# Mutating a nanobody against a bacterial ATP-binding protein

The target, a bacterial ATP-binding protein: MLNFKKKISLTSLDEEQNIISKKISELKPVKGFSQFVLYAISELFANINEHSKAKNAFIELKIDKEKCLIKISDDGKGLRKSYNQNKIYPKDDFSAIEFALSGLSTKNFRERGFGLYSVKKLALALGGEMVIESGKAKATIQKENIKFNHLKKDIKGLSITLKTNVREINFYKHME

The starting nanobody, numbered sequentially along its chain: EVQLVESGGGLVQAGGSLRLSCVASGITRGLNFMAWYRQPPGNERDWVATILLVLLDYADSVKGRFTVSRDNAKNTLYLQMNSLEPEDTATYYCWDFFRRIWGQGTLVTVSS

The predicted pose of the binder on its target:
Amino acid sequence: MLNFKKKISLTSLDEEQNIISKKISELKPVKGFSQFVLYAISELFANINEHSKAKNAFIELKIDKEKCLIKISDDGKGLRKSYNQNKIYPKDDFSAIEFALSGLSTKNFRERGFGLYSVKKLALALGGEMVIESGKAKATIQKENIKFNHLKKDIKGLSITLKTNVREINFYKHME
Amino acid sequence: EVQLVESGGGLVQAGGSLRLSCVASGITRGLNFMAWYRQPPGNERDWVATILLVLLDYADSVKGRFTVSRDNAKNTLYLQMNSLEPEDTATYYCWDFFRRIWGQGTLVTVSS
């Protein structure tokens, strides 16, 4: 069982990730689940480090025998502006979320995108959902559906919420 | 421009040892999410060993015989393979989980 919330300065993000990783690696709930959690947190922290220009990251992590909640957000510029800095121009915040979910980077940037495609695939394989909030847009992904909503109040930065079941997953097969 | 290049493969007798290397170019954040996979002749690619930050994980078939490690200063991932068996014959690939790229592979042949 693991339950905590933390505000992390970007200068401490790598150190905190290692601390969190040790706690997760000590969990032995089911095959492949700890690898999912480590991967998801690392992709989301890397997005903050590489794209956000944030000063702070925020993490909420709750894992018991049956359910997992991972919420990671930042106080940076959000998806649309991050794409614009890389010369990719989504039409709006909703399109920016669609770009992040596509899973394929443009060849001009061929390195990592936001990594949300793989995180989404894993969360859905675990019977869960993914919520993305950036700027004026909110996307809720569960099963085969994505639902978009306008946020009443713009958010600063990017917020990703994963809610999953705790169950076995062939992590290495999904990541091929 | 990230690129992975494997080396160290070759022909070895059963019971022998080899150390594979995977040199990464263009990586700026260390080799924190890397794996070794192998493809036996005529078969699908199978997972062998992984580094996920502090977590090291191994396929049951190689546990106790293979050790994955890294040297971030050299941008190199290693696979130490001991007590090799003919069933370990395969082309070995390194994999970067974040960038989703493969190396070109290095062939290991274990003769009886």

All structures and binding outcomes here are computed predictions, untested by experiment.

## CDR2 and CDR3 against the target's helices

Binder L52, in CDR2, rests against target Q35. In which direction does L52M push binding?

Result: Upward, by prediction, and this candidate becomes the parent, the design that further mutations build on. M52 keeps target Q35 and adds Y39 and F171, probably because its longer, flexible chain can reach their rings.

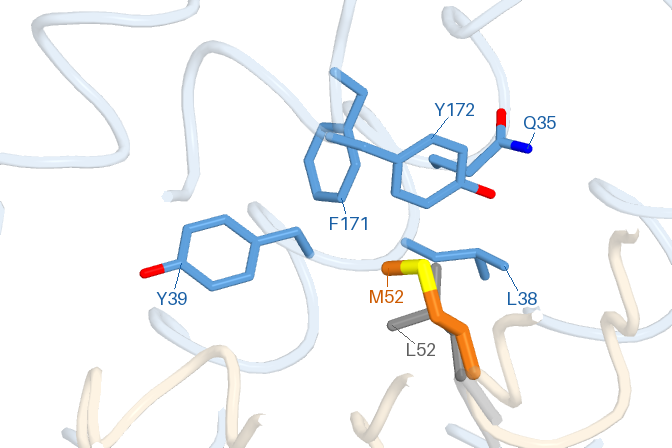
L52M near target Q35, L38, Y39 and F171, with the old side chain gray, the new one orange and target residues blue. Throughout, dashed lines are the polar contacts of just the one model drawn; the text counts only contacts that most of the models share.

Binder F98, in CDR3, touches target Y39, S42 and E43. What happens to binding in the F98I candidate?

Result: It is predicted to stay put, so the parent stands. I98 touches the same residues and its backbone hydrogen-bonds to target R112, suggesting that the ring is dispensable.

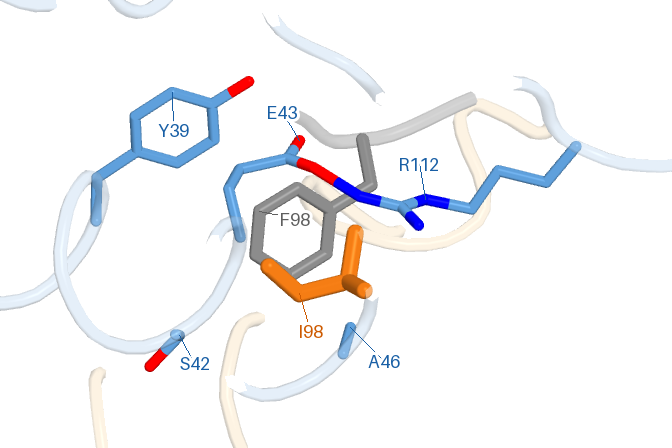
F98I beside target Y39, S42, E43 and R112.

Binder T50, in CDR2, lies against target Y172. If T50F is introduced, what happens to binding?

Result: Predicted binding decreases sharply. F50 meets target Q35 instead of Y172, perhaps because its ring cannot fit where threonine sits.

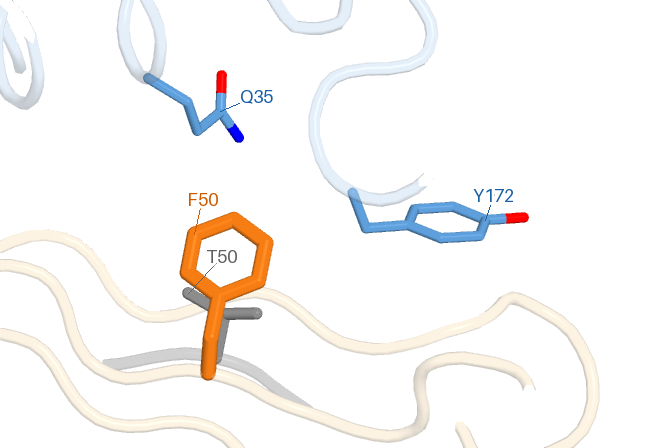
T50F beside target Q35 and Y172.

Binder L53 (CDR2) touches target Q17 and S21, while binder F97 (CDR3) touches target F171, Y172 and M175. Where does L53F/F97L stand relative to the parent?

Result: Ahead in predicted binding, making it the new parent. F53 adds target N18 and L38, while L97 keeps only target F171. Broader packing at 53 or an easier fit at 97 could be responsible.

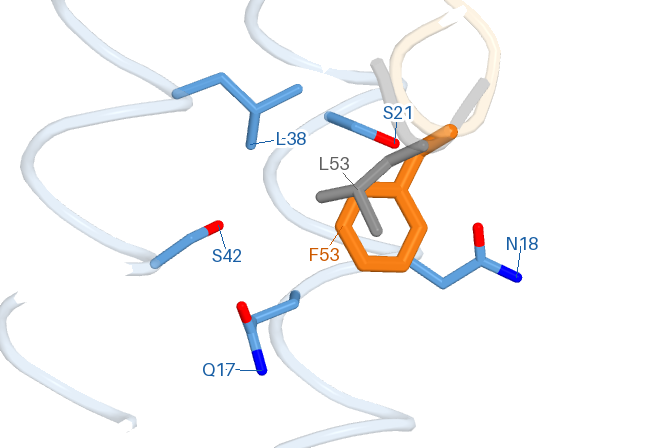
L53F among target Q17, N18, S21 and L38.

## Along CDR2

Binder T50 and D57 both lean on target Y172, and D57 also hydrogen-bonds to it. Should I prioritize T50I/D57L?

Result: No, predicted binding falls steeply. The candidate cannot be placed reliably on the target, so its contacts are unknown. Removing both polar groups may leave the tyrosine's hydroxyl without a partner.

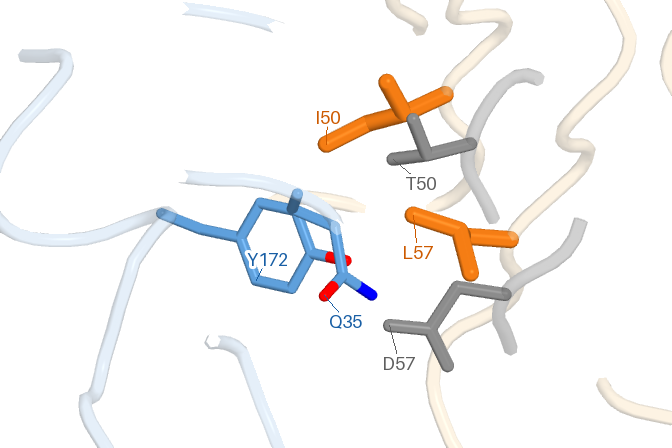
T50I/D57L near target Q35 and Y172.

Binder F53 covers target Q17, N18, S21 and L38, and binder L55 meets target S25, S34 and L38. Does F53S/L55Q make a better binder?

Result: No, a far worse one is predicted, with no dependable model of the complex. Two polar replacements probably strip away the hydrophobic cover around target L38.

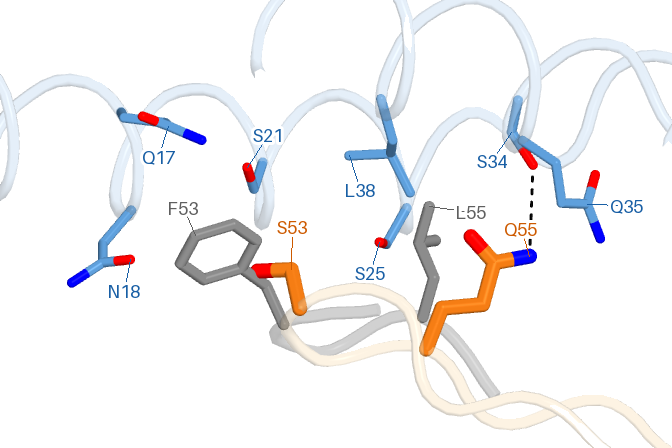
F53S/L55Q near target Q17, S21, S25 and L38.

Binder M52 contacts target Q35, Y39 and F171, and shares target L38 with binder F53. Which way does M52L/F53N push binding?

Result: Downward, in the prediction. L52 loses target L38 and Y39, and N53 trades its packing for a hydrogen bond to target S21. New hydrogen bonds, here and elsewhere, apparently cannot repay the lost packing.

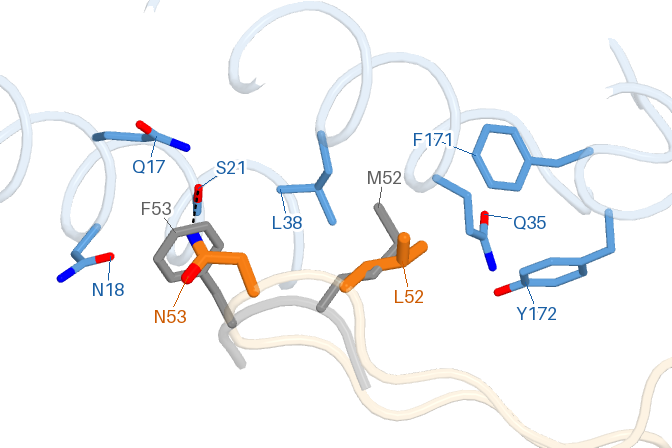
M52L/F53N near target S21, Q35, L38 and F171.

## Around target S42 and the C-terminal region

In this parent, binder F98 sits against target S42, E43 and A46. What happens to binding with F98Y?

Result: It is expected to go down. Y98 retains only target A46, so the added hydroxyl may force the ring out of position.

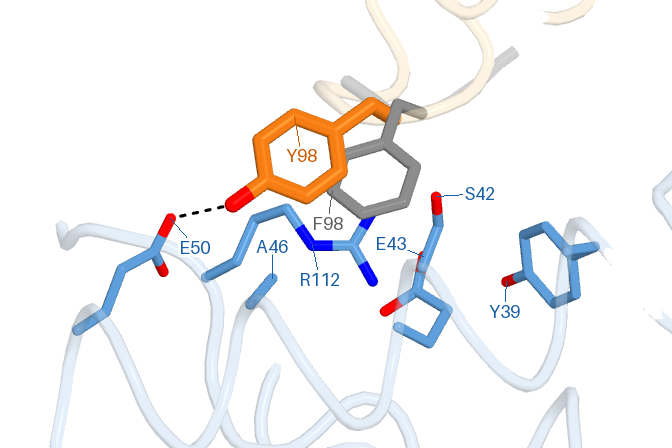
F98Y beside target S42, E43 and A46.

Binder T50 still touches target Y172. If T50P is introduced, how does binding respond?

Result: Computed binding decreases greatly. P50 keeps that contact, but binder D57 loses both its packing and its hydrogen bond with target Y172. Proline, rigid and lacking a backbone NH, may distort the start of CDR2.

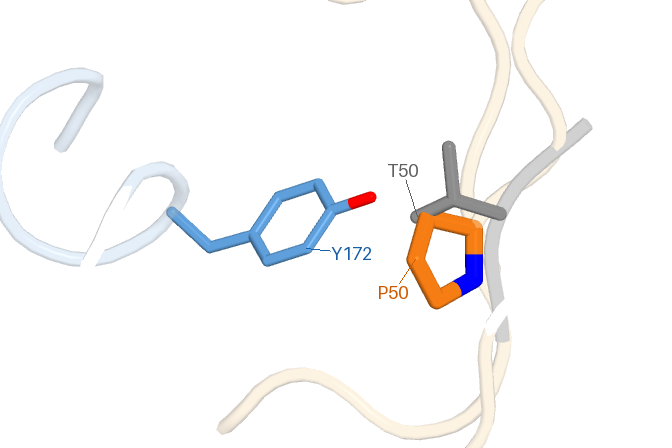
T50P beside target Y172.

Binder R100, in CDR3, hydrogen-bonds to target Y39 and S118. Where does R100K stand against the parent?

Result: Level in predicted binding, and it is not kept. K100 only grazes target Y39, S118 and M175. Either arginine's bonds contribute little, or new contacts from binder L55 and D57 to target Q35 compensate.

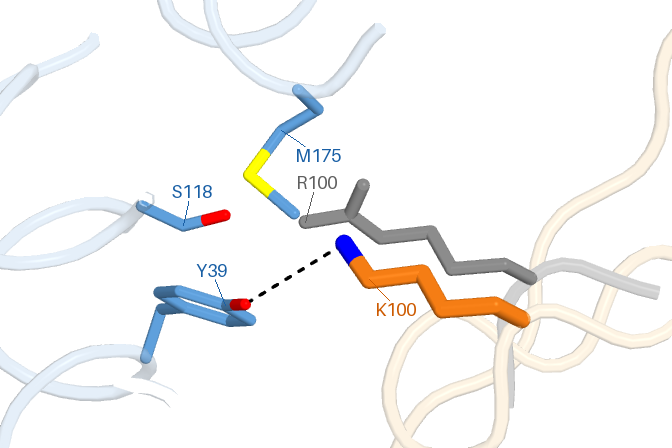
R100K near target Y39, S118 and M175.

## The three CDRs around target L38

Binder F33, in CDR1, touches target L38, Y39 and S42, and binder F98 touches target S42, E43 and A46. Does F33Y/F98W deserve priority?

Result: No, modelled binding falls. Y33 gains a hydrogen bond to target Q17 but loses target Y39, and W98 keeps only target A46. The larger rings may crowd this helix face.

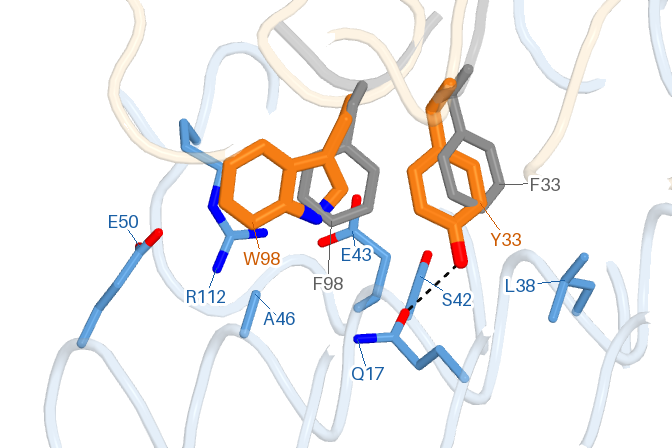
F33Y/F98W near target Q17, L38, S42 and A46.

Binder F53 lies across target Q17, N18, S21 and L38. Does the reversion F53L make a better binder?

Result: No, it is predicted to be about the same, and F53 stays. L53 keeps all these contacts except target N18. Leucine seems sufficient, which points to F97L as the likelier source of the earlier paired gain.

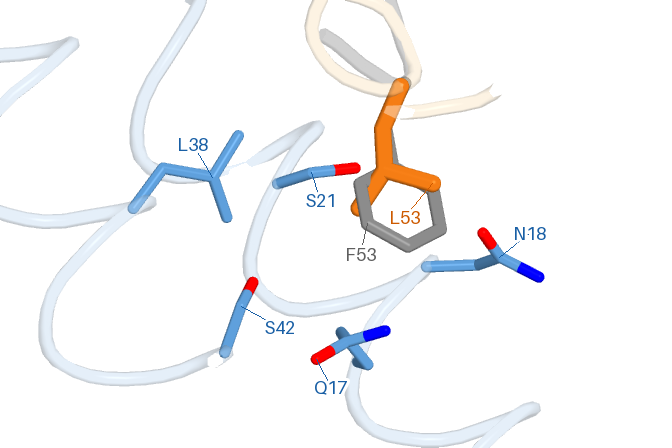
F53L among target Q17, N18, S21 and L38.

Binder F33 and F98 both touch target S42 and together span its helix from L38 to A46. In which direction does F33M/F98M push binding?

Result: Upward, as modelled, and this candidate becomes the parent. Both methionines contact target Y39 and S42, and M98 also meets target E43. Flexible chains may follow the helix better than rigid rings, though neither mutation can be credited alone.

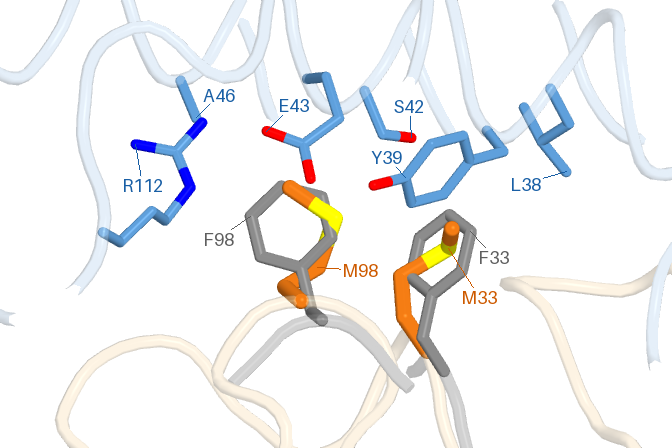
F33M/F98M beside target Y39, S42 and E43.

## Polar contacts and neighbouring packing

Binder R29, in CDR1, forms a salt bridge with target D14, while binder R100 hydrogen-bonds to target S118 and the M175 backbone. What happens to binding with R29N/R100Q?

Result: It is predicted to hold steady, and the parent is unchanged. N29 merely brushes target D14, as Q100 does target S118. These arginine bonds may be worth little because water competes for them.

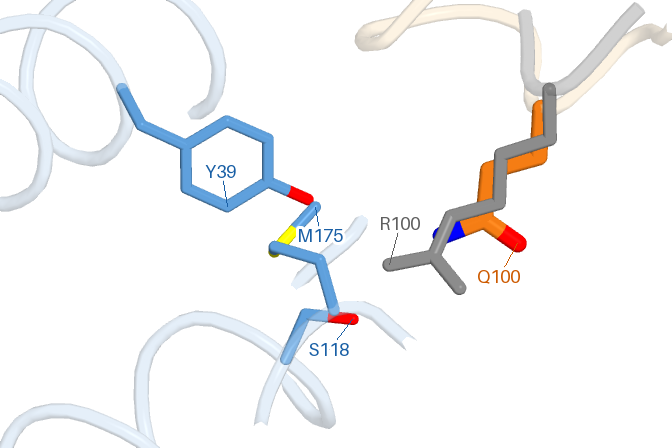
R100Q near target Y39, S118 and M175.

Binder M33 rests on target Y39 and S42, and binder F53 on target Q17, N18, S21 and L38. What happens if M33T/F53Q is introduced?

Result: Expected binding decreases sharply. T33 scarcely reaches target S42, and Q53 keeps only target Q17 and S21. These smaller, more polar residues probably bury less of target L38 and Y39.

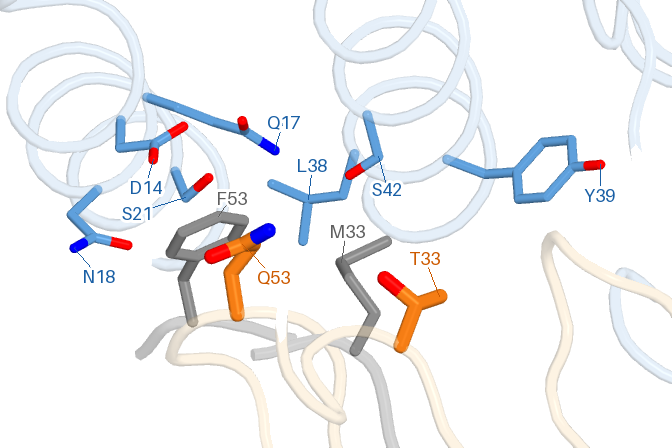
M33T/F53Q near target Q17, S21, L38, Y39 and S42.

Binder D57 hydrogen-bonds to target Q35 and Y172, and binder M98 touches target Y39, S42 and E43. Where does D57V/M98K stand relative to the parent?

Result: Behind in predicted binding. V57 touches target Q35 but makes neither hydrogen bond. K98 hydrogen-bonds to target S42 and forms a salt bridge with target E43, apparently too little to offset the lost bonds and packing.

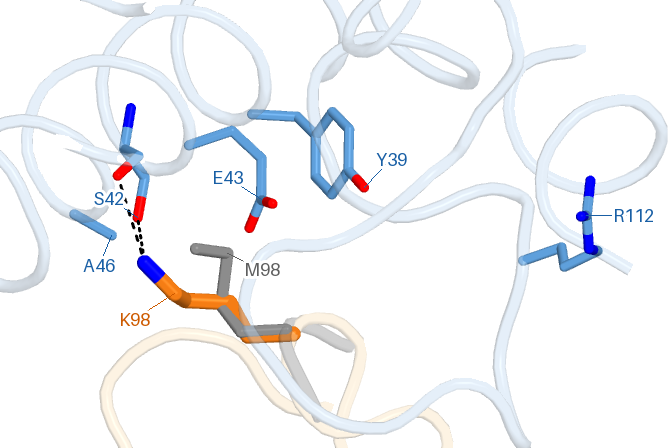
M98K beside target Y39, S42 and E43.

Binder V54 (CDR2) touches target S21 and K22, while binder R99 (CDR3) has no lasting contact. Should I prioritize V54S/R99D?

Result: There is no particular reason to, as predicted binding is about unchanged, and the parent stays. S54 still touches target K22 and hydrogen-bonds to target N18 and, through its own backbone, target S21, perhaps balancing lost packing. D99 only skims target R112.

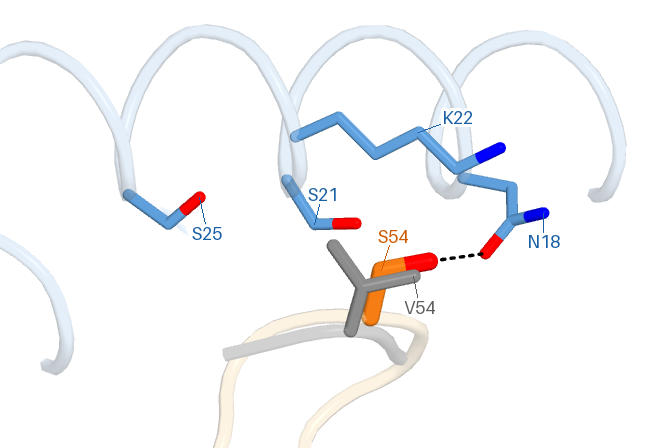
V54S beside target N18, S21 and K22.

Binder D57 lies against target Y172 and hydrogen-bonds to both it and target Q35. Does D57H make a better binder?

Result: No, a worse one, by prediction. H57 touches and hydrogen-bonds to target Q35 but loses Y172, suggesting that the compact carboxylate is the better partner for that tyrosine.

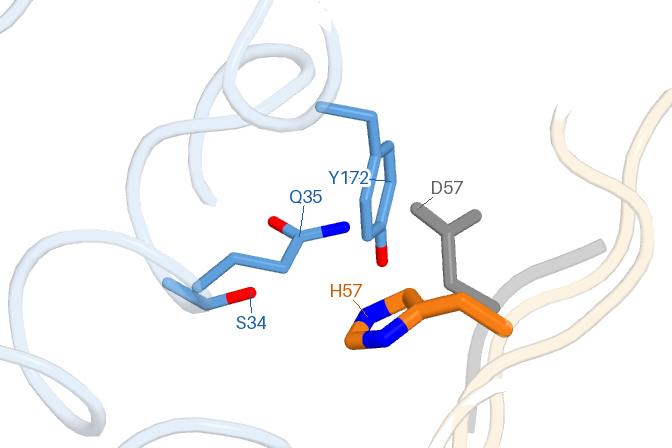
D57H near target S34, Q35 and Y172.

## The whole interface

The best design carries F33M/L52M/L53F/F97L/F98M and is predicted to bind far better than the start, with a confidently modelled interface.

Its sequence: EVQLVESGGGLVQAGGSLRLSCVASGITRGLNMMAWYRQPPGNERDWVATIMFVLLDYADSVKGRFTVSRDNAKNTLYLQMNSLEPEDTATYYCWDLMRRIWGQGTLVTVSS

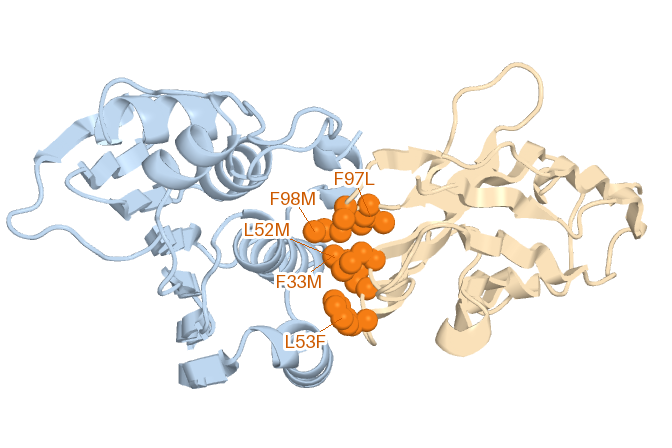
The final complex, with the target pale blue, the binder pale orange and side chains that differ from the start as orange spheres.

The predictions favor flexible hydrophobic side chains along the target helix from Q35 to E43, supplied by methionines at binder positions 33, 52 and 98. They also favor phenylalanine or leucine at binder 53 and leucine at 55, covering target L38, and probably leucine at binder 97 against target F171. Small, polar binder T50 and D57 are worth preserving, since both hydrogen-bond to target Y172 in the final model. Binder positions 29, 54, 99 and 100 tolerate the mutations tried.

On the binder, the predictions disfavor phenylalanine or proline at 50, histidine at 57 and tyrosine at 98. Paired mutations also warn, less specifically, against hydrophobic residues at 57, tryptophan or lysine at 98, and polar replacements at 33, 53 and 55. No candidate that trades hydrophobic packing for new side-chain hydrogen bonds or a salt bridge at the mutated position improves predicted binding.